Side-chain substitutions in a nanobody against a DNA packaging protein

The starting design was a 119-residue nanobody that sat against a mostly helical surface of a DNA packaging protein, using all three CDR loops and part of its framework. The structures and binding outcomes described here were all computed, and none was measured. Residues are numbered sequentially along each chain, not by an antibody scheme.

Target sequence: MLTLELEEVKNRLRVDHDFDDDEILGLIQASEQEIQGAVSGYGKANTFYKGNALYNLAVINQVGHHYENRSITSQFAKHNVAPSSLALIQSLRGAYALWKSEGSNIE

Starting nanobody: QVQLQESGGGLVQAGGSLRLSCAASGSSSIFDAMGWYRQAPGKEREFVAAITNGGFPMYRDSVKGRFTISRDNAKNTVYLQMNSLKPEDTAVYYCAASQVERGEMVVYWGQGTQVTVSS

This is the structural model for those sequences.
């Protein structure tokens, strides 16, 4: 489930060419699944993420981290998850717990 | 023993404003999120707004632009500024706070404060 558009992600990562479009799309998909899996659980249809600026930041950080780690020169190449992404995930878990309701906002 | 105490409810004319406060006691750490739910008579409890410890707000669509959530982490307090109030905003408003402990989410609830908006 993609909530971010390829061109918006490319703009935030300052990628101004199309050569890596398929790779970036794959990274968006993987990063959204990583973040959502850690927050609400994998595979849930969830309006919590649509238009959510904190979620968008977490996904973009993960895409950028993975995209840079395809390069051999990054000092962060040894880490699968950026440290700032862990803090964002914890904040998202807290907000999700409050957002999910027994009534009007889930479906 | 975490306790949440709401204040600031009351009776107001339509188009008016109220500011709700909720102070948390009994926690040694900053909550991952704090927020507000409401429940009108005969209706299910519904989400109103939440704000993370980093200050990122989230709102129910029907209150966007009218309500503003904020928090003061030093006071362990969350606020809801409610402007342009409508009769359909009439409800008991509940404070909530969430905190991850050892991988488990714990949610605490206040006892509620009545907001009544007359036409």
């Amino acid at each position: 489930m993609l909530t971010l558009e390829l061109e918006e992600v490319k703009n935030r990562l300052r990628v101004d060419h199309d050569f890596d479009d398929d790779e970036i799309l794959g990274l968006i998909q993987a990063s959204e699944q990583e973040i959502q899996g850690a927050v609400s659980g994998y595979g849930k249809a969830n309006t919590f993420y649509k238009g959510n600026a904190l979620y968008n930041l977490a996904v973009i950080n993960q895409v950028g981290h993975h995209y840079e780690n395809r390069s051999i020169t990054s000092q962060f190449a040894k880490h699968n998850v950026a440290p700032s992404s862990l803090a964002l995930i914890q904040s998202l878990r807290g907000a999700y717990a409050l957002w999910k309701s027994e009534g009007s906002n889930i479906e | 023993q975490v306790q949440l105490q709401e204040s600031g409810g009351g009776l107001v004319q339509a188009g008016g404003s109220l500011r709700l406060s909720c102070a948390a006691s009994g926690s040694s750490s900053i909550f991952d999120a704090m927020g507000w739910y409401r429940q009108a008579p005969g209706k299910e409890r519904e989400f109103v707004a939440a704000i993370t410890n980093g200050g990122f707000p989230m709102y129910r669509d029907s209150v966007k632009g009218r309500f503003t959530i904020s928090r003061d982490n030093a006071k362990n307090t969350v606020y809801l500024q409610m402007n342009s109030l409508k009769p359909e905003d009439t409800a008991v408003y509940y404070c909530a706070a969430s905190q991850v402990e050892r991988g488990e989410m714990v949610v605490y609830w206040g006892q509620g404060t009545q907001v009544t908006v007359s036409s």

At the center of the interface, binder A33, S98 and V107 lay against a helical patch formed by target G94, A95, A97 and L98. Binder Y37 and F47 also met target L98, while binder D32 and N53 hydrogen-bonded to target Q90 and S91, respectively. Each variant was made from, and compared with, the working design, meaning the best one so far.

The first variant carried S98V in CDR3. The serine had hydrogen-bonded to the backbone of target G94 and rested against target G94 and L98. The prediction was that this left the binder holding the target far less tightly. No reliable pose emerged. Valine has no hydroxyl and adds a branch, so it may have both lost the bond and crowded the helix.

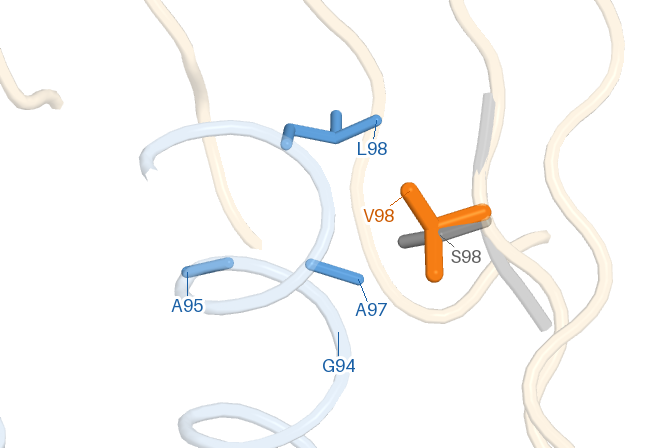
S98V is laid onto the working design's pose, with the old side chain gray, the new one orange, and target G94, A95, A97 and L98 blue. Throughout, dashed lines are the polar contacts of just the one model drawn; the text counts only contacts that most of the models share.

A33Q replaced the CDR1 alanine that touched target G94, A95 and L98. With this substitution, binding was expected to be poorer. The complex could not be placed with confidence, but glutamine was plausibly too long for a space that had suited a methyl group.

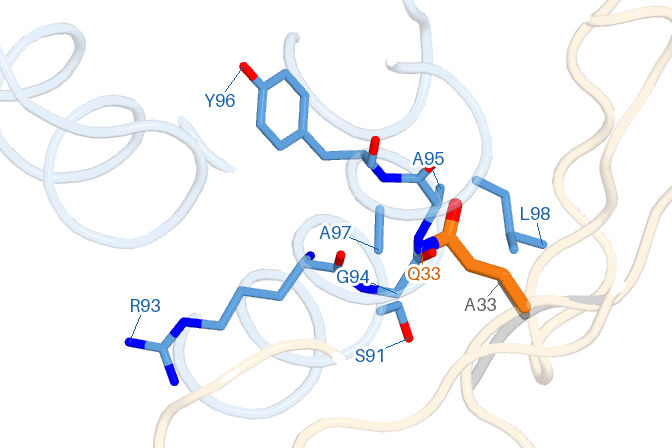
A33Q is overlaid on the working design's pose beside target G94, A95 and L98.

F56W and S98Q came together. Binder F56, in CDR2, had leaned on target L54, and binder S98 on target G94 and L98. When both were applied, predicted binding went down sharply. The new contacts were uncertain. Both side chains grew and either could have crowded the interface, so their effects could not be separated.

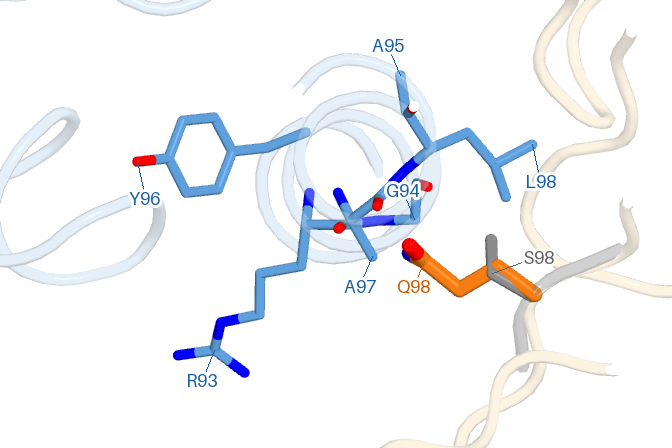
S98Q is overlaid on the working design's pose near target G94, A97 and L98.

The binder was next changed by M34T and M58I. Binder M34, in CDR1, only grazed target L98, whereas binder M58, in CDR2, lay against target F48 and A95. What followed for modelled binding was impairment, with no dependable pose. Branched isoleucine may have lacked methionine's reach, or the threonine may have disturbed the nanobody's own packing.

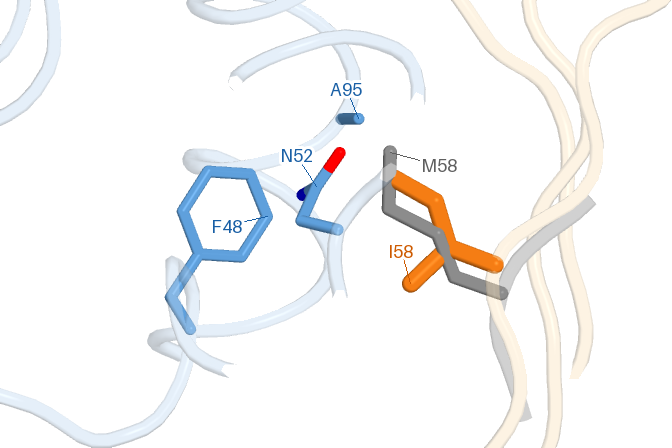
M58I is shown with target F48, N52 and A95.

F56Y and M58S altered two CDR2 residues, the first touching target L54 and the second target F48 and A95. Were they adopted, the target was predicted to be held far more weakly. The pose was unresolved. Both substitutions added polarity at hydrophobic contacts, a possible cause, though neither was tested alone.

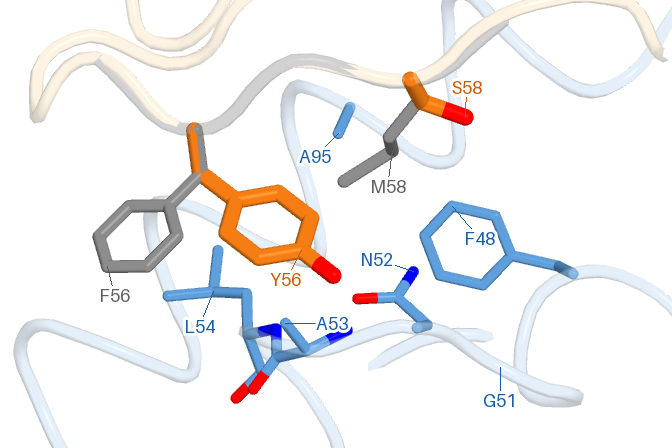
M58S and F56Y are superimposed on the working design's pose near target F48, L54 and A95.

T52F replaced a CDR2 threonine that sat against target S91. In the prediction, it left the binder gripping the target much less tightly. No trustworthy contacts could be assigned, but a phenyl ring probably needed more room than existed so close to the helix.

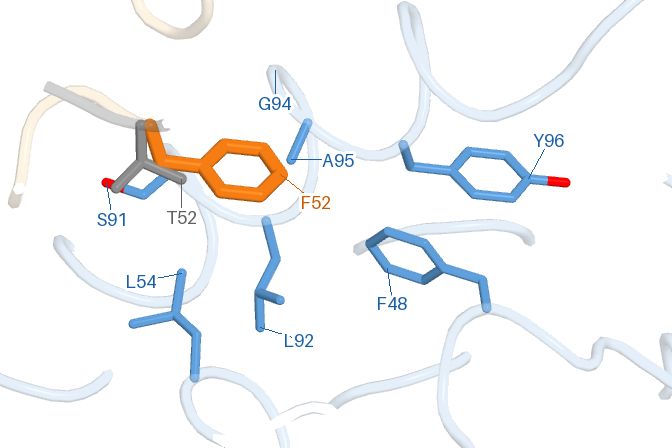
T52F is laid onto the working design's pose among target L54, S91 and A95.

M105F changed a CDR3 methionine that lay along target R93 and G94. With it, computed binding was much poorer, and the binder's placement was uncertain. Both residues are hydrophobic, so shape was the likelier issue: methionine can bend along a surface in ways that a rigid ring cannot.

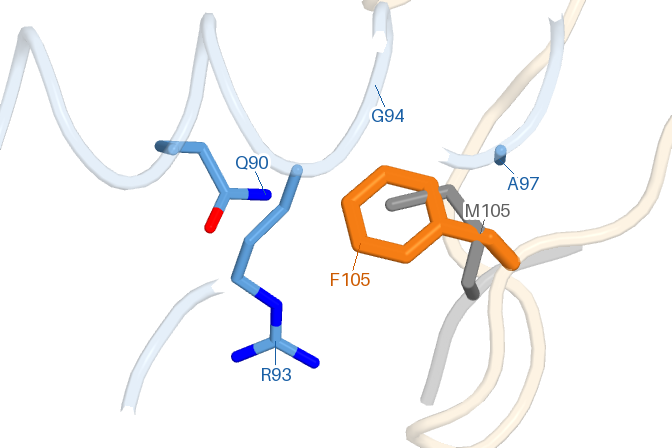
M105F is shown with target Q90, R93, G94 and A97.

T52W and S98Y were paired, at positions that had touched target S91 and target G94 and L98, respectively. Once they were applied, predicted binding fell steeply, and no clear pose formed. Crowding would fit the earlier single substitutions at both positions, although the share of each here was unknown.

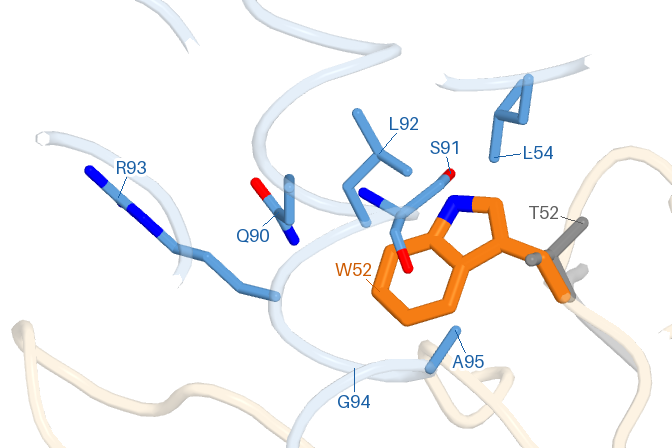
T52W is overlaid on the working design's pose near target L54, S91 and G94.

The working design, still the starting sequence, was then changed by V100E, at a CDR3 valine resting on target Q90. What followed for predicted binding was enhancement. The glutamate hydrogen-bonded to target Q90 and formed a salt bridge with target R93, which also bonded to the backbone of binder G103. Contacts from binder A33 to target A95 and from binder E44 to target G103 dropped away. A carboxylate probably suited this polar, positively charged edge better than valine did. V100E was carried forward.

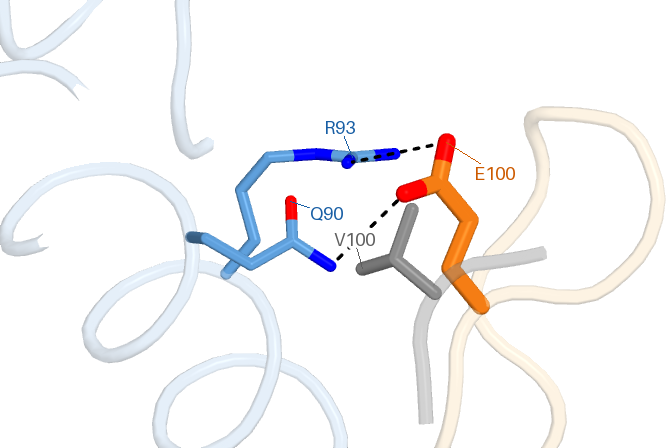
V100E is shown with target Q90 and R93.

D32L and A50R were made together. Binder D32, in CDR1, had touched and hydrogen-bonded to target Q90, and binder A50, in CDR2, only brushed target L98. With both adopted, the target was expected to be held more tightly. The leucine gave up the hydrogen bond but lay against target Q90 and G94. The arginine stretched across target A95, L98 and W99 to form a salt bridge with target E102. Binder N53 regained its bond to target S91, while binder Y37 lost its packing against target L98 and S101 and its bond to the target W99 backbone. Arginine's long stem and charged tip seemed well matched to this surface, but neither substitution could be credited alone. Both joined the working design.

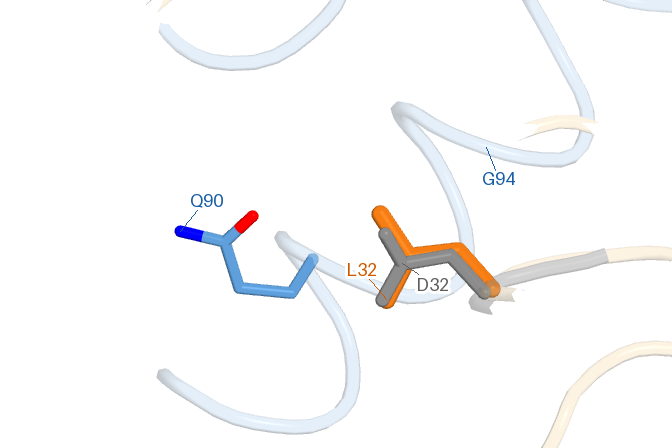
D32L is shown with target Q90 and G94.

A33F and M34L altered neighbors in CDR1. The alanine was nestled against target G94, A95 and L98, and the methionine scarcely reached target L98. The pair was predicted to leave the binder attached far less tightly. No pose was convincing. A ring in place of the alanine may have been too bulky, as suspected for glutamine, though M34L could have contributed.

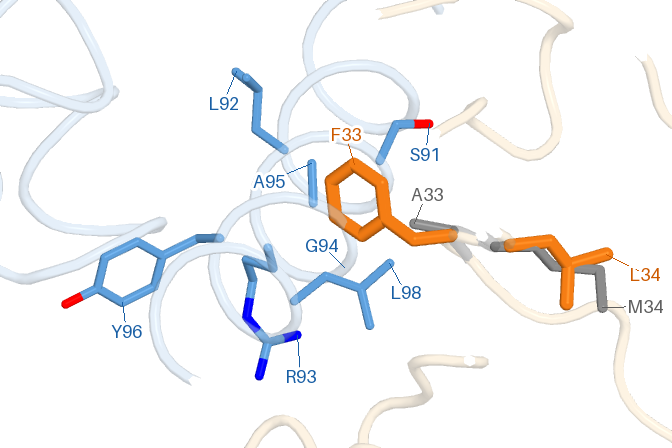
A33F and M34L are superimposed on the working design's pose by target G94, A95 and L98.

S98N and V107E changed CDR3, where the serine bonded to the target G94 backbone and the valine covered target A97 and L98. With these made, modelled binding was far poorer, and the new contacts could not be trusted. Asparagine may have been too large to copy serine's bond, and glutamate would have brought charge to a nonpolar patch.

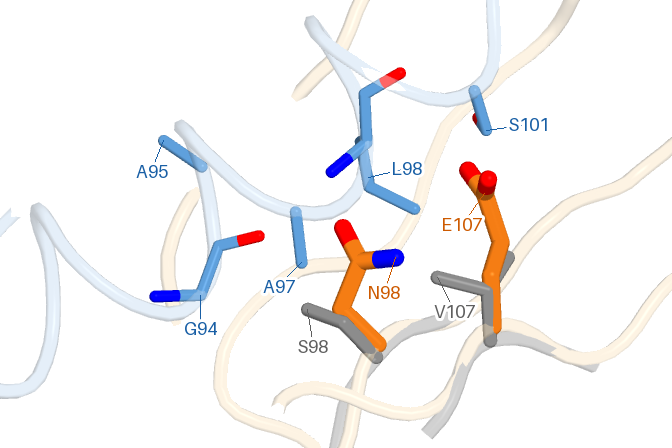
S98N and V107E are laid onto the working design's pose near target G94, A97 and L98.

M105W replaced the CDR3 methionine, which by then touched target R93 and A97. When it was applied, predicted binding dropped greatly, with no settled pose. As with phenylalanine, a broad ring was apparently a poor stand-in for a slim, flexible chain.

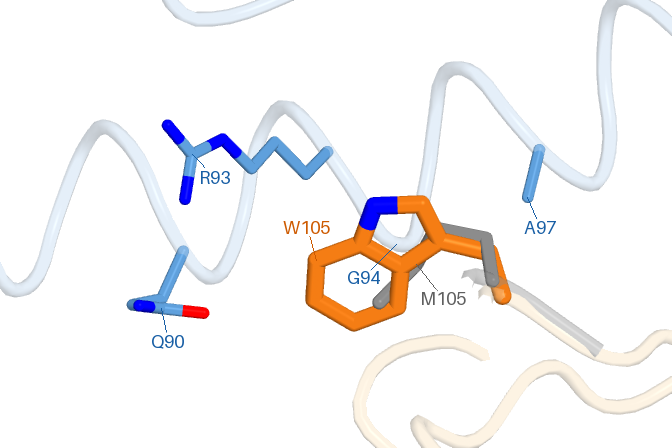
M105W is shown beside target Q90, R93, G94 and A97.

The binder was changed by A33T and N53T. The alanine contacted target G94, A95 and L98, and the CDR2 asparagine hydrogen-bonded to target S91. What followed for computed binding was severe impairment. The pose was uncertain, but threonine could have been too wide at the first position, too short at the second, or both.

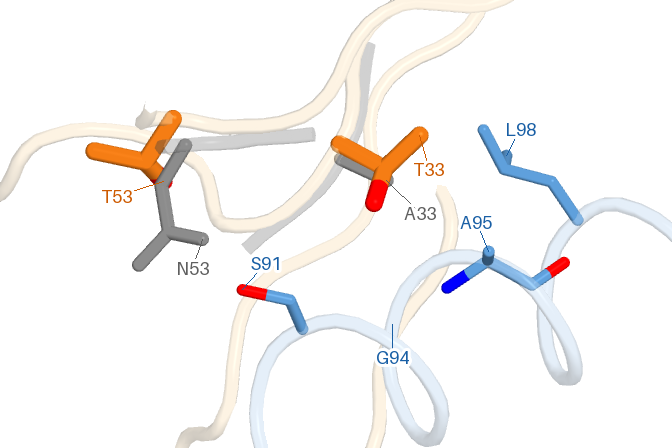
A33T and N53T are shown with target S91, G94, A95 and L98.

V107Y replaced the CDR3 valine lying on target A97 and L98. Were it adopted, the target was expected to be held much more weakly. The tyrosine touched target S101 instead of either former partner, suggesting that the ring could not fit where valine had.

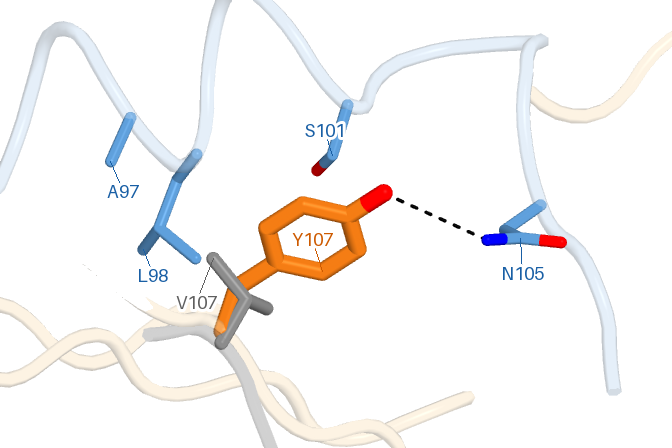
V107Y is shown with target A97, L98, S101 and N105.

V107F changed the same valine, with its contacts to target A97 and L98. By prediction, it left the binder holding on far less tightly. Phenylalanine likewise reached only target S101, which pointed to ring size, more than tyrosine's hydroxyl, as the shared difficulty.

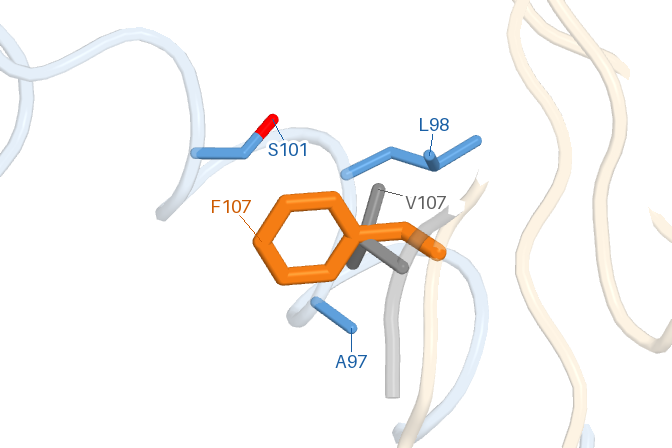
V107F is shown with target A97, L98 and S101.

G35V in CDR1 and A96I in CDR3 replaced small residues that each made only glancing contact with target L98. With both in place, predicted binding was much poorer. Both new side chains pressed against target L98, so the contacts alone did not explain the result. The added bulk may have strained the fit around that leucine or within the nanobody.

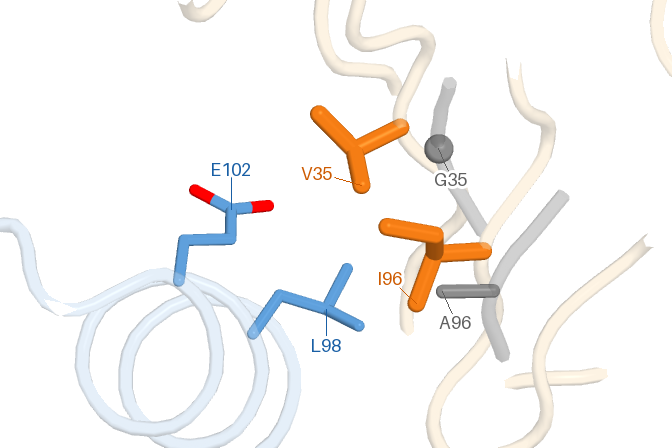
A96I and G35V are shown with target L98 and E102.

G54L replaced a CDR2 glycine that had no consistent contact with the target. When it was applied, predicted binding went up. The new leucine settled against target L88 and S91. Binder T52 traded packing for a hydrogen bond with target S91, binder F56 reached target A53, and binder M105 touched target G94 again. The leucine probably covered hydrophobic surface that had been left open. G54L was kept.

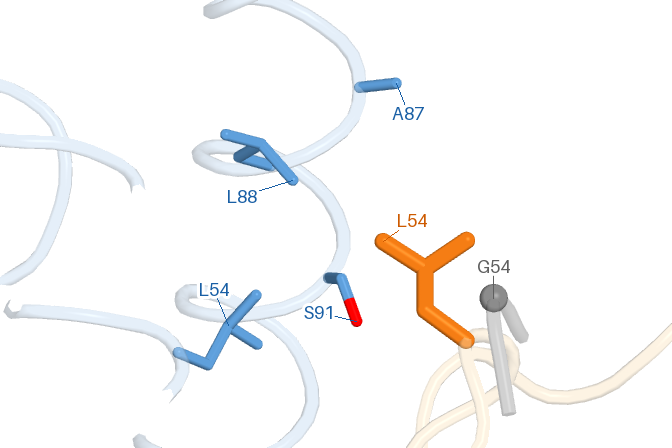
Binder G54L is shown with target L54, A87, L88 and S91.

The best design overall combined D32L, A50R, G54L and V100E. Its predicted binding ranked far above that of the start, and its interface was modelled with moderate confidence.

Final nanobody: QVQLQESGGGLVQAGGSLRLSCAASGSSSIFLAMGWYRQAPGKEREFVARITNLGFPMYRDSVKGRFTISRDNAKNTVYLQMNSLKPEDTAVYYCAASQEERGEMVVYWGQGTQVTVSS

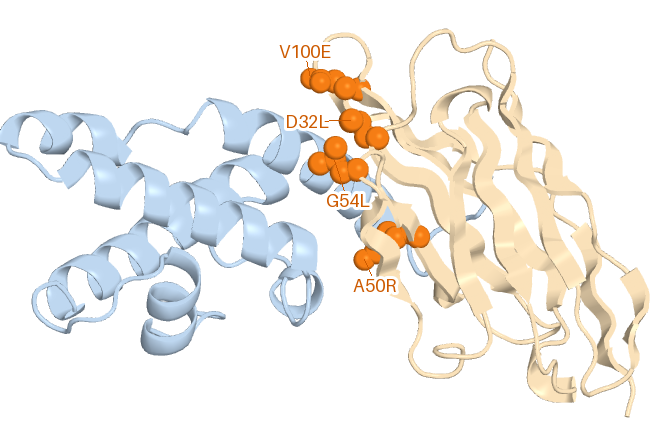
The whole final complex is shown with the target pale blue, the binder pale orange, and the side chains that differ from the start as orange spheres.

Taken together, the predictions favored small side chains facing target G94, A95, A97 and L98: alanine at binder position 33, a backbone-bonding serine at 98 and a compact valine at 107. Nearby on the binder, they preferred threonine at 52 and flexible methionine at 105 to aromatic rings. Keeping binder G35, N53, F56, M58 and A96 was also favored, though only on the evidence of paired substitutions.

Around that center, the predictions favored a leucine at binder 54 to meet target L88, and a glutamate at binder 100 to hydrogen-bond with target Q90, although its salt bridge to target R93 was absent from the final model. As a pair, they also favored binder L32 against target Q90 and G94, and binder R50 reaching target E102. The main things they argued against were added bulk over the central helix, especially rings, and, less certainly, polar replacements at hydrophobic contacts.